# Fitting a minibinder to a methionine-rich site

How does a small protein grip a surface that is both oily and polar? The site considered here combines a methionine-rich loop with a patch of strands, and its nonpolar side chains lie among acidic groups and exposed backbone. Covering nonpolar surface is generally favorable, but any polar group buried along the way loses its water and needs a new partner.

The target is a glyoxalase/fosfomycin resistance/dioxygenase domain-containing protein from Actinomycetes, and the binder is a 66-residue minibinder. All structures and binding outcomes described here come from computation, with none measured by experiment.

Target sequence: MSKNLATYISLPGTTAEAFEHWHEVFGGELEIMRYGDMPAMEGMPFTPDPQSVAHVTLSLPGGELAGGDVMDEKEYPLRDTAYSLLYTLESTQEAESVIRKLVDGGGSVGMPFERAPWGGWYGQVFDRYGVMWAFSVDGEAPQA

Starting binder: MIRSYVEDGRLILEVEDGKGKIRIVINLDDYSTVITLEYPEGPEDVDPKRVIRAFQRALHLAESNR

The binder's fourth strand pairs with the target loop around E42, while its helix lies across target Y35, F46 and the neighboring strands. Every mutation is in the binder, and each trial is compared with the parent sequence, meaning the best design up to that point.

## Trial 1: I52N

Binder I52, in the helix, rests against target Y35, M44 and F46. The predicted effect of I52N on binding is favorable, and it enters the parent sequence.

The asparagine gives up target M44 but keeps F46, reaches M71, and hydrogen-bonds to Y35 and the D69 backbone. Its small amide probably satisfies polar groups that isoleucine could only cover.

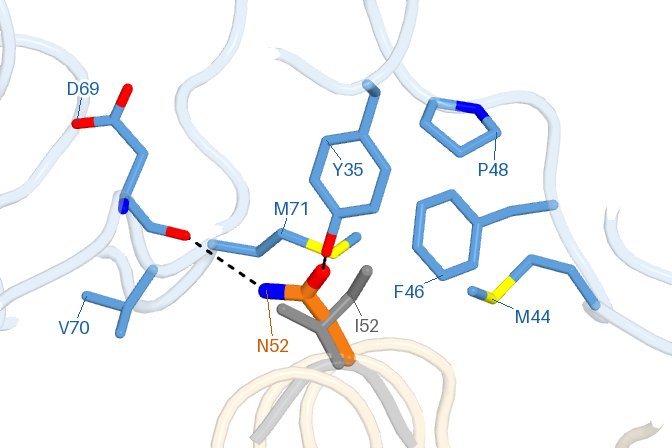
Binder I52N near target Y35, M44, F46, D69 and M71, with the old side chain gray, the new one orange and target residues blue. Only one of the repeated predictions is pictured each time, with dashes for its possible hydrogen bonds; the discussion ignores those that don't recur across predictions.

## Trial 2: Y31L

Binder Y31, on the fourth strand, lies against target M33, M38 and P39. Relative to the parent sequence, Y31L seems to leave predicted complex formation unaffected, so tyrosine stays.

Leucine holds target M33 and P39 while losing M38. A binder R66 salt bridge to target E31 also disappears. Nonpolar coverage seems sufficient here, even without a ring or hydroxyl.

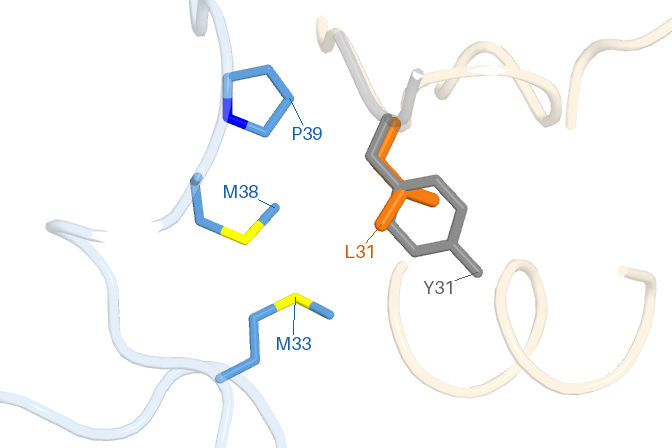
Binder Y31L beside target M33, M38 and P39.

## Trial 3: S32T+Q56M+L59F

Binder S32, on the strand, only grazes target P39. In the helix, Q56 hydrogen-bonds to target Y35 and the D69 backbone and touches A54 and G68, while L59 meets target M38, A54 and H55. The triple mutant is predicted to underperform the parent sequence by a wide margin and is dropped.

Binder T32 remains peripheral, F59 loses target A54, and M56 lies against target Y8, G68, D69 and V70 without glutamine's hydrogen bonds. Binder N52 also loses its bond to the target D69 backbone. Disruption of this polar network is a plausible cause, although no single mutation can be blamed.

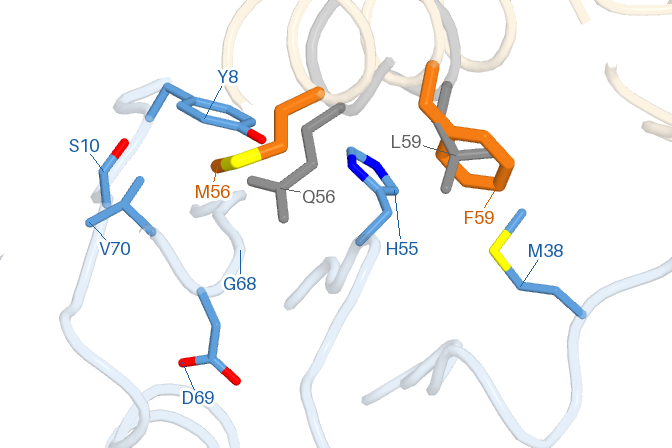
Binder Q56M and L59F among target Y8, M38, H55, G68, D69 and V70.

## Trial 4: Y31M

Methionine now replaces the binder tyrosine that covers target M33, M38 and P39. This variant reduces predicted binding and is set aside.

Binder M31 merely brushes target M38 and P39 and has no contact with M33. Since leucine is tolerated, being nonpolar is apparently not enough: the side chain probably has to sit firmly against target M33 and P39.

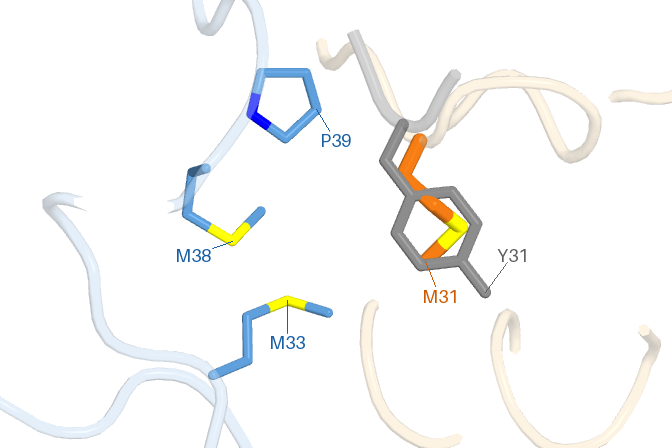
Binder Y31M with target M33, M38 and P39.

## Trial 5: P48L

Binder P48, near the start of the helix, touches target F46. With P48L, the modelled complex seems just as tightly bound, and proline is retained.

Leucine contacts both target F46 and P45, but binder V46 loses its own contact with P45. One nonpolar contact may simply be traded for another.

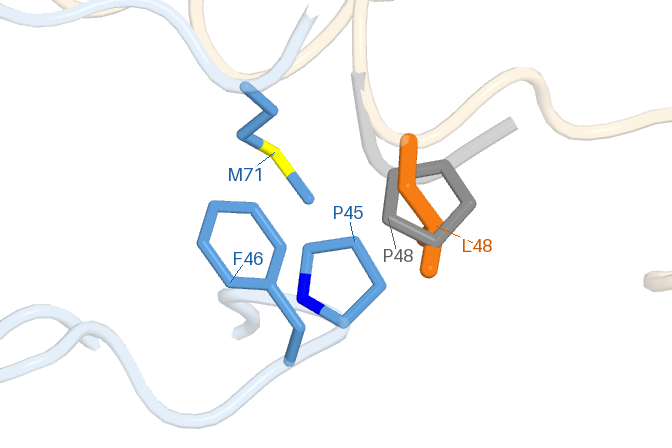
Binder P48L near target P45, F46 and M71.

## Trial 6: P48K

The same binder proline, next to target F46, becomes lysine. The prediction marks P48K as probably a neutral change, leaving the parent sequence as it is.

Lysine still touches target F46, presumably through its hydrocarbon stem while the charge stays in water. Tolerance of such different side chains suggests a permissive position at the rim.

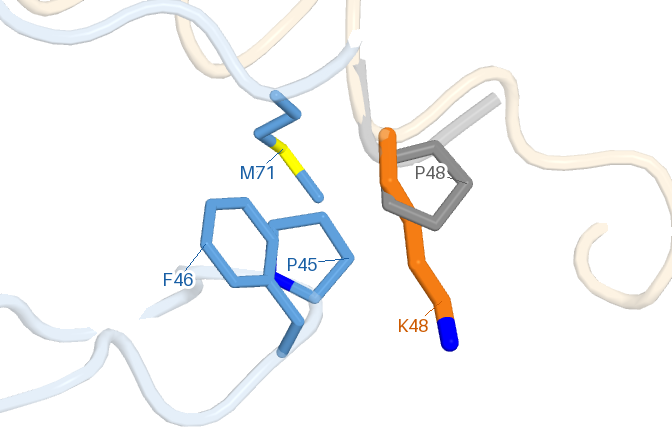
Binder P48K near target P45, F46 and M71.

## Trial 7: Y5R+K49I+R53Y

Binder Y5, on the first strand, makes only glancing contact with target M1. In the helix, K49 lies against target M71 and D72, and R53 forms a salt bridge with D72. The predicted effect of the combination on binding is strongly unfavorable, and it is discarded.

The model cannot place this binder reliably, so there are no new contacts to interpret. Removing both positive charges beside target D72 may be costly, but Y5R could also disturb the binder's fold.

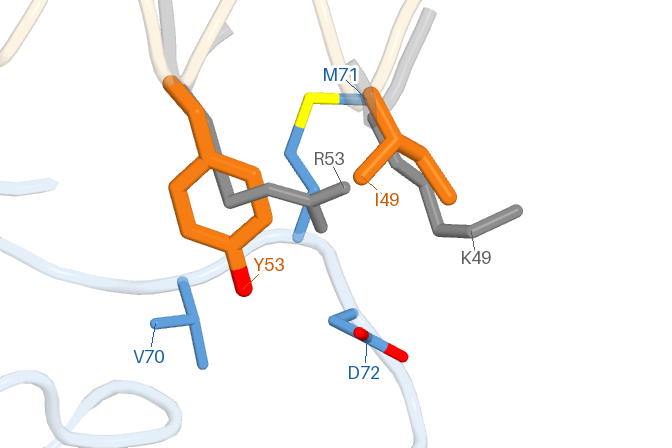
Binder K49I and R53Y with target V70, M71 and D72.

## Trial 8: Q56H

Binder Q56 links target Y35 and the D69 backbone through hydrogen bonds. Compared with the parent sequence, Q56H seems to disfavor complex formation in the model, so glutamine stays.

Histidine keeps those bonds and adds others to target Y8 and the A54 backbone. However, binder N52 loses its bond to the target D69 backbone, and binder Y31 leaves target P39. The rigid ring may gain its partners at its neighbors' expense, which is why a mutation must be judged across the whole interface.

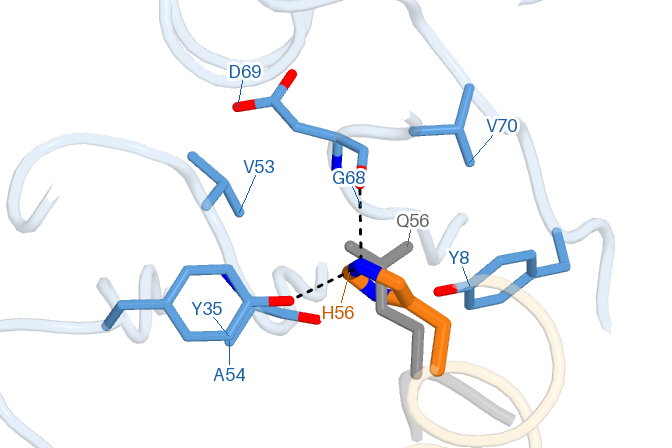
Binder Q56H among target Y8, Y35, A54, G68 and D69.

## Trial 9: I35K

Binder I35 pairs its backbone with target E42 and rests its side chain on G43 and M44. The binder with I35K is expected to fall far short of the parent sequence and is not kept.

Lysine touches target M41 instead, the backbone bond from this position to E42 is gone, and neighboring strand contacts rearrange. A long, charged side chain probably fits poorly against this nonpolar stretch and disturbs the pairing.

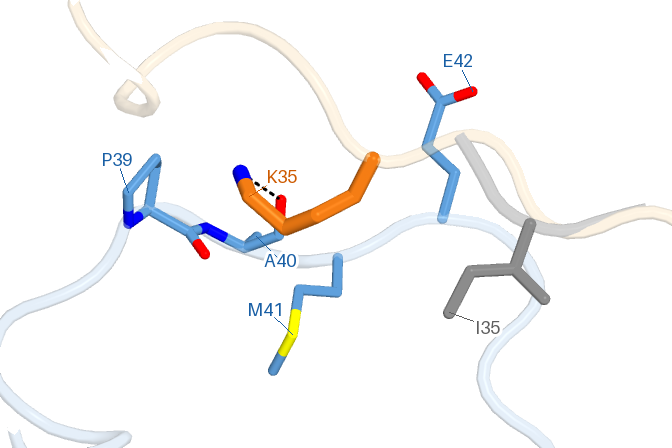
Binder I35K beside target P39, A40, M41 and E42, with the old binder laid onto the new pose.

## Trial 10: Y31A

This mutation trims binder Y31, which spans target M33, M38 and P39, to a methyl group. Y31A lowers predicted binding, and tyrosine remains.

Alanine scarcely reaches target P39 and misses both methionines. A likely rule emerges: tyrosine and leucine cover target M33 and P39, whereas methionine and alanine do not. The binder R66 salt bridge to target E31 is lost with all three replacements, so it cannot explain their differences.

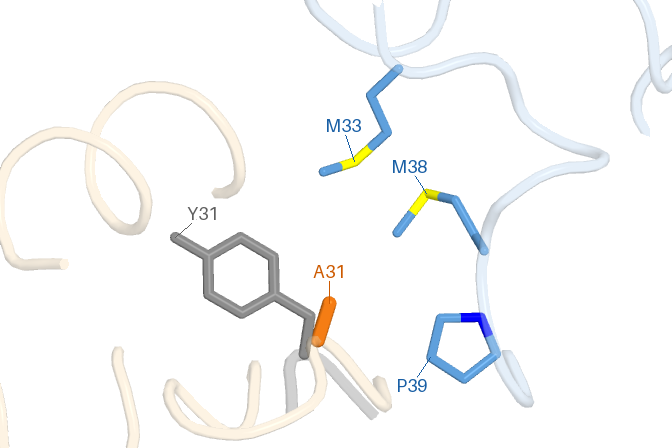
Binder Y31A facing target M33, M38 and P39.

## Trial 11: N52W

Binder N52 hydrogen-bonds to target Y35 and the D69 backbone while touching F46 and M71. With N52W, the modelled complex seems much more loosely bound, so asparagine is retained.

Tryptophan keeps target Y35, F46 and M71 and adds V70, but loses the D69 backbone bond. Binder L37 and V46 also come away from target P45. The large ring probably pushes the surfaces apart where a compact amide fits.

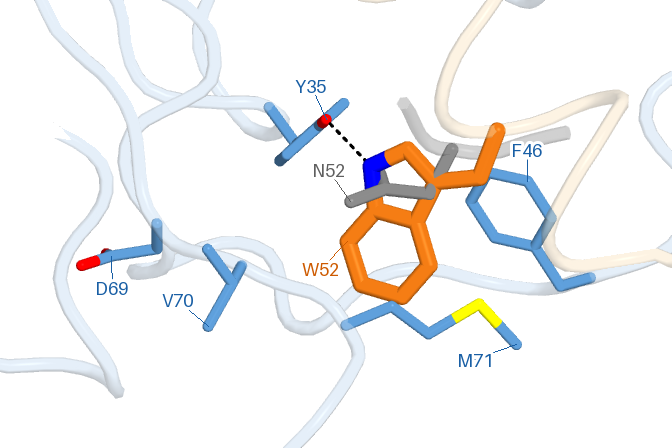
Binder N52W among target Y35, F46, D69, V70 and M71.

## Trial 12: I35V

Binder I35, paired with target E42 and lying on G43 and M44, is shortened by one carbon. I35V is probably neutral for predicted binding and is not carried forward.

Valine preserves all of these contacts. Like isoleucine, it branches at the beta carbon, a shape that favors strands, so the extra carbon appears dispensable.

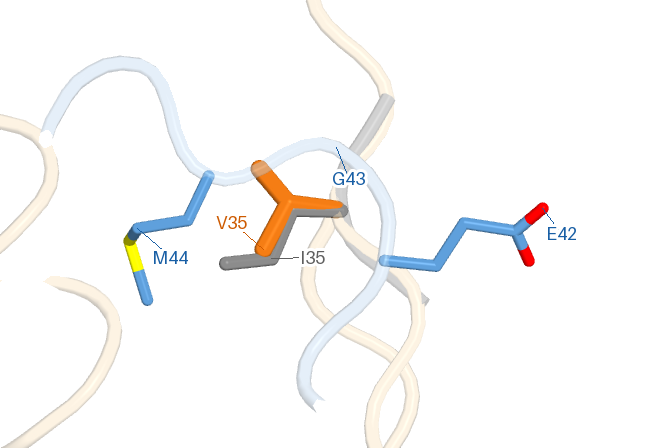
Binder I35V against target E42, G43 and M44.

## Trial 13: F55Y

Binder F55, in the helix, nestles against target Y35, M41 and M44. F55Y has essentially no predicted effect on binding, and phenylalanine stays.

Tyrosine meets the same target residues, and its hydroxyl gains no hydrogen bond to the target. The shared aromatic ring probably does the work, as such rings sit well against methionine.

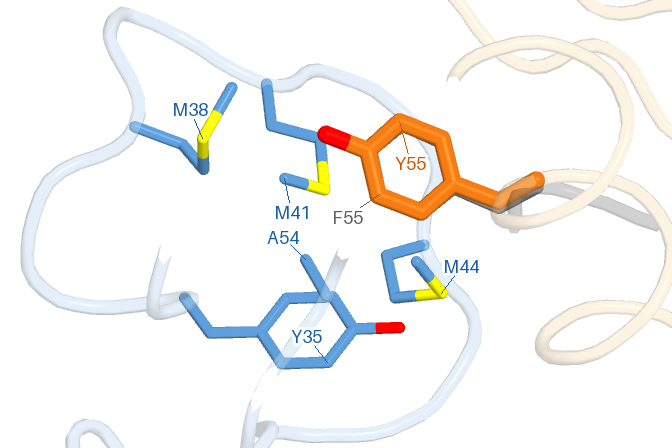
Binder F55Y among target Y35, M38, M41, M44 and A54.

## Trial 14: K49F

Binder K49 lies along target M71 and D72. Relative to the parent sequence, K49F seems to work against complex formation in the prediction, and it is dropped.

Phenylalanine touches the same pair but offers no positive charge to the aspartate. Binder N52 again loses its bond to the target D69 backbone, and binder Y31 loses target M38 and P39. Lysine probably suits this mixed surface because it joins a nonpolar stem to a charged tip.

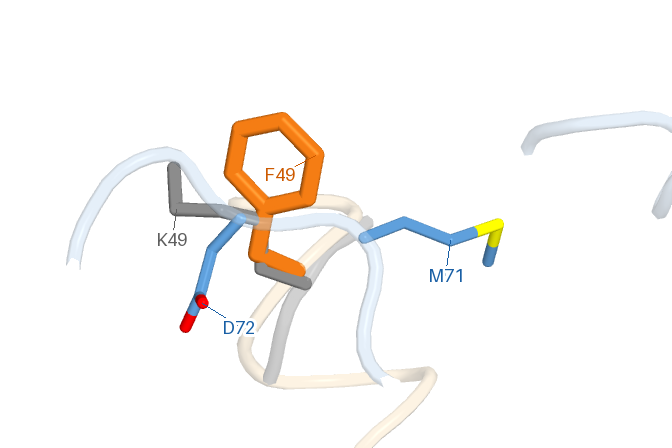
Binder K49F beside target M71 and D72.

## Trial 15: H60Y

Binder H60, farther along the helix, touches target Y8 and hydrogen-bonds to H55. The binder with H60Y is predicted to outbind the parent sequence and replaces it, now carrying I52N+H60Y.

Tyrosine keeps target Y8, gives up H55 and reaches A66. The larger ring may cover the target's strands well enough to outweigh the lost hydrogen bond.

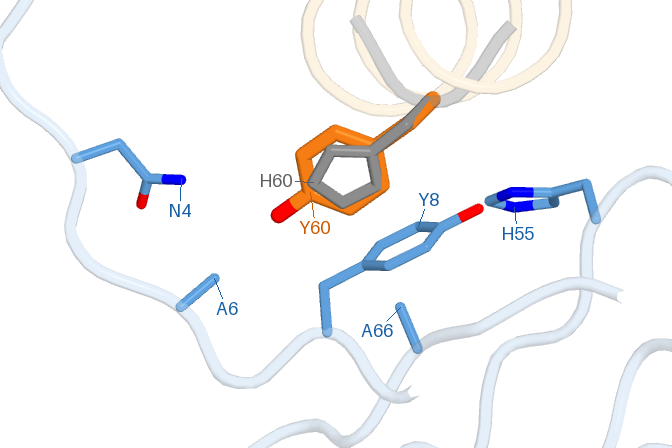
Binder H60Y near target N4, A6, Y8, H55 and A66.

## Trial 16: V34E

Binder V34, on the pairing strand, touches target E42. V34E does essentially nothing to predicted binding, so valine remains.

The new glutamate makes only faint contact with target E42. Two acids might be expected to repel, but these probably have room to stay apart in water.

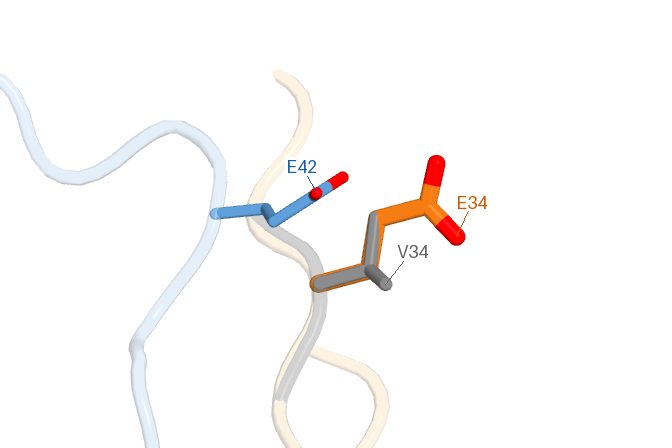
Binder V34E next to target E42.

## Trial 17: I35F

An aromatic ring replaces binder I35, which bonds to the target E42 backbone and touches G43 and M44. With I35F, the complex is predicted to be more loosely bound, and isoleucine is kept.

Phenylalanine retains those contacts and adds target M41, but binder T33 loses M41 and binder Q56 loses target A54. The contacts alone do not settle the cause. Taken with valine and lysine, the result suggests a preference for a compact, beta-branched, nonpolar side chain.

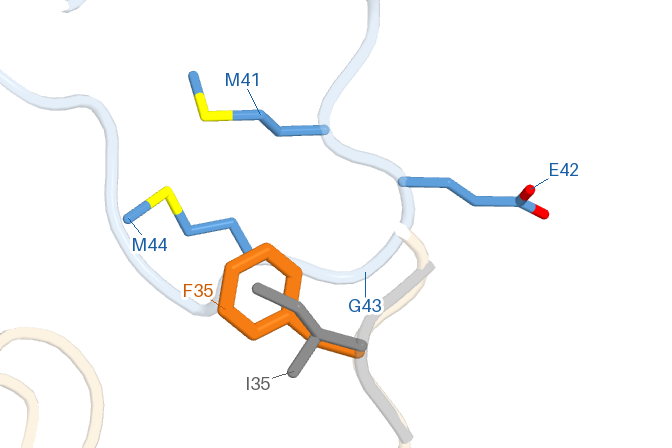
Binder I35F against target M41, E42, G43 and M44.

## Trial 18: T33A+E63V+S64R

Binder T33 touches target M41 and pairs with the E42 backbone. In the helix, E63 contacts target M33 and H55 but sits near the like charge of E31, while S64 has no steady partner. The prediction makes T33A+E63V+S64R probably a better binder, and all three mutations are adopted.

Binder A33 pairs with the backbone of both target A40 and E42, and binder I35 picks up target M41. Binder V63 keeps target M33 and H55 without the charge conflict, and binder R64 reaches target N4. Closer strand pairing, less repulsion and wider coverage could each help, but this trial cannot separate them.

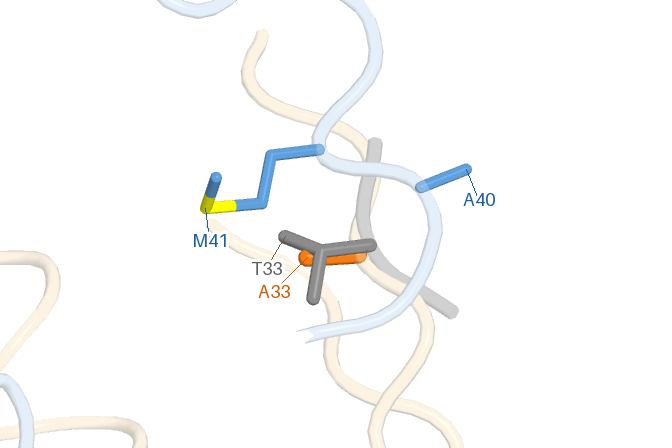
Binder T33A beside target A40 and M41.

## What the target wants from a binder

The best design overall carries T33A+I52N+H60Y+E63V+S64R. It is predicted to bind far better than the starting design, with a confidently modelled interface.

Final binder: MIRSYVEDGRLILEVEDGKGKIRIVINLDDYSAVITLEYPEGPEDVDPKRVNRAFQRALYLAVRNR

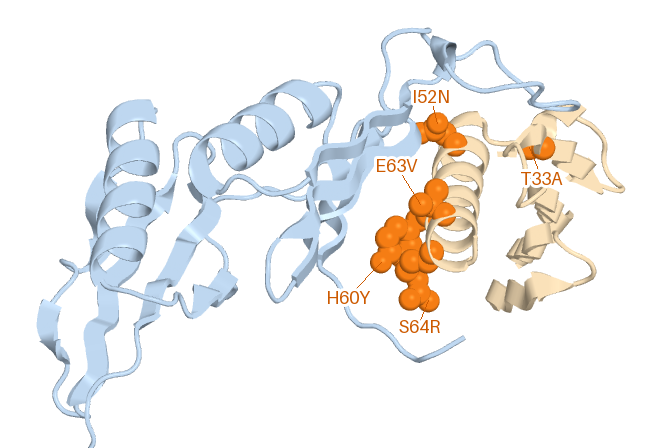
The whole final complex, with the target pale blue, the binder pale orange and side chains that differ from the start shown as orange spheres.

Along the strand, the predictions favor backbone pairing from binder positions 33 and 35 to target A40 and E42. Position 35 suits isoleucine or valine, and position 31 suits tyrosine or leucine covering target M33 and P39.

In the helix, they favor the amides of binder N52 and Q56, both bonded to target Y35 and the D69 backbone. Around them, the best design places an aromatic ring at 55 against target M41 and M44, leucine at 59 against M38, tyrosine at 60 against Y8, and binder K49 and R53 beside target D72. Alanine at 33, valine at 63 and arginine at 64 are supported only as a group. Binder positions 34 and 48 tolerate the changes tried.

The predictions argue against bulky rings at binder positions 35, 49 and 52, lysine at 35, histidine at 56, and methionine or alanine at 31. Above all, they caution against added contacts that come at the cost of the strand pairing or the hydrogen bonds around target Y35 and D69.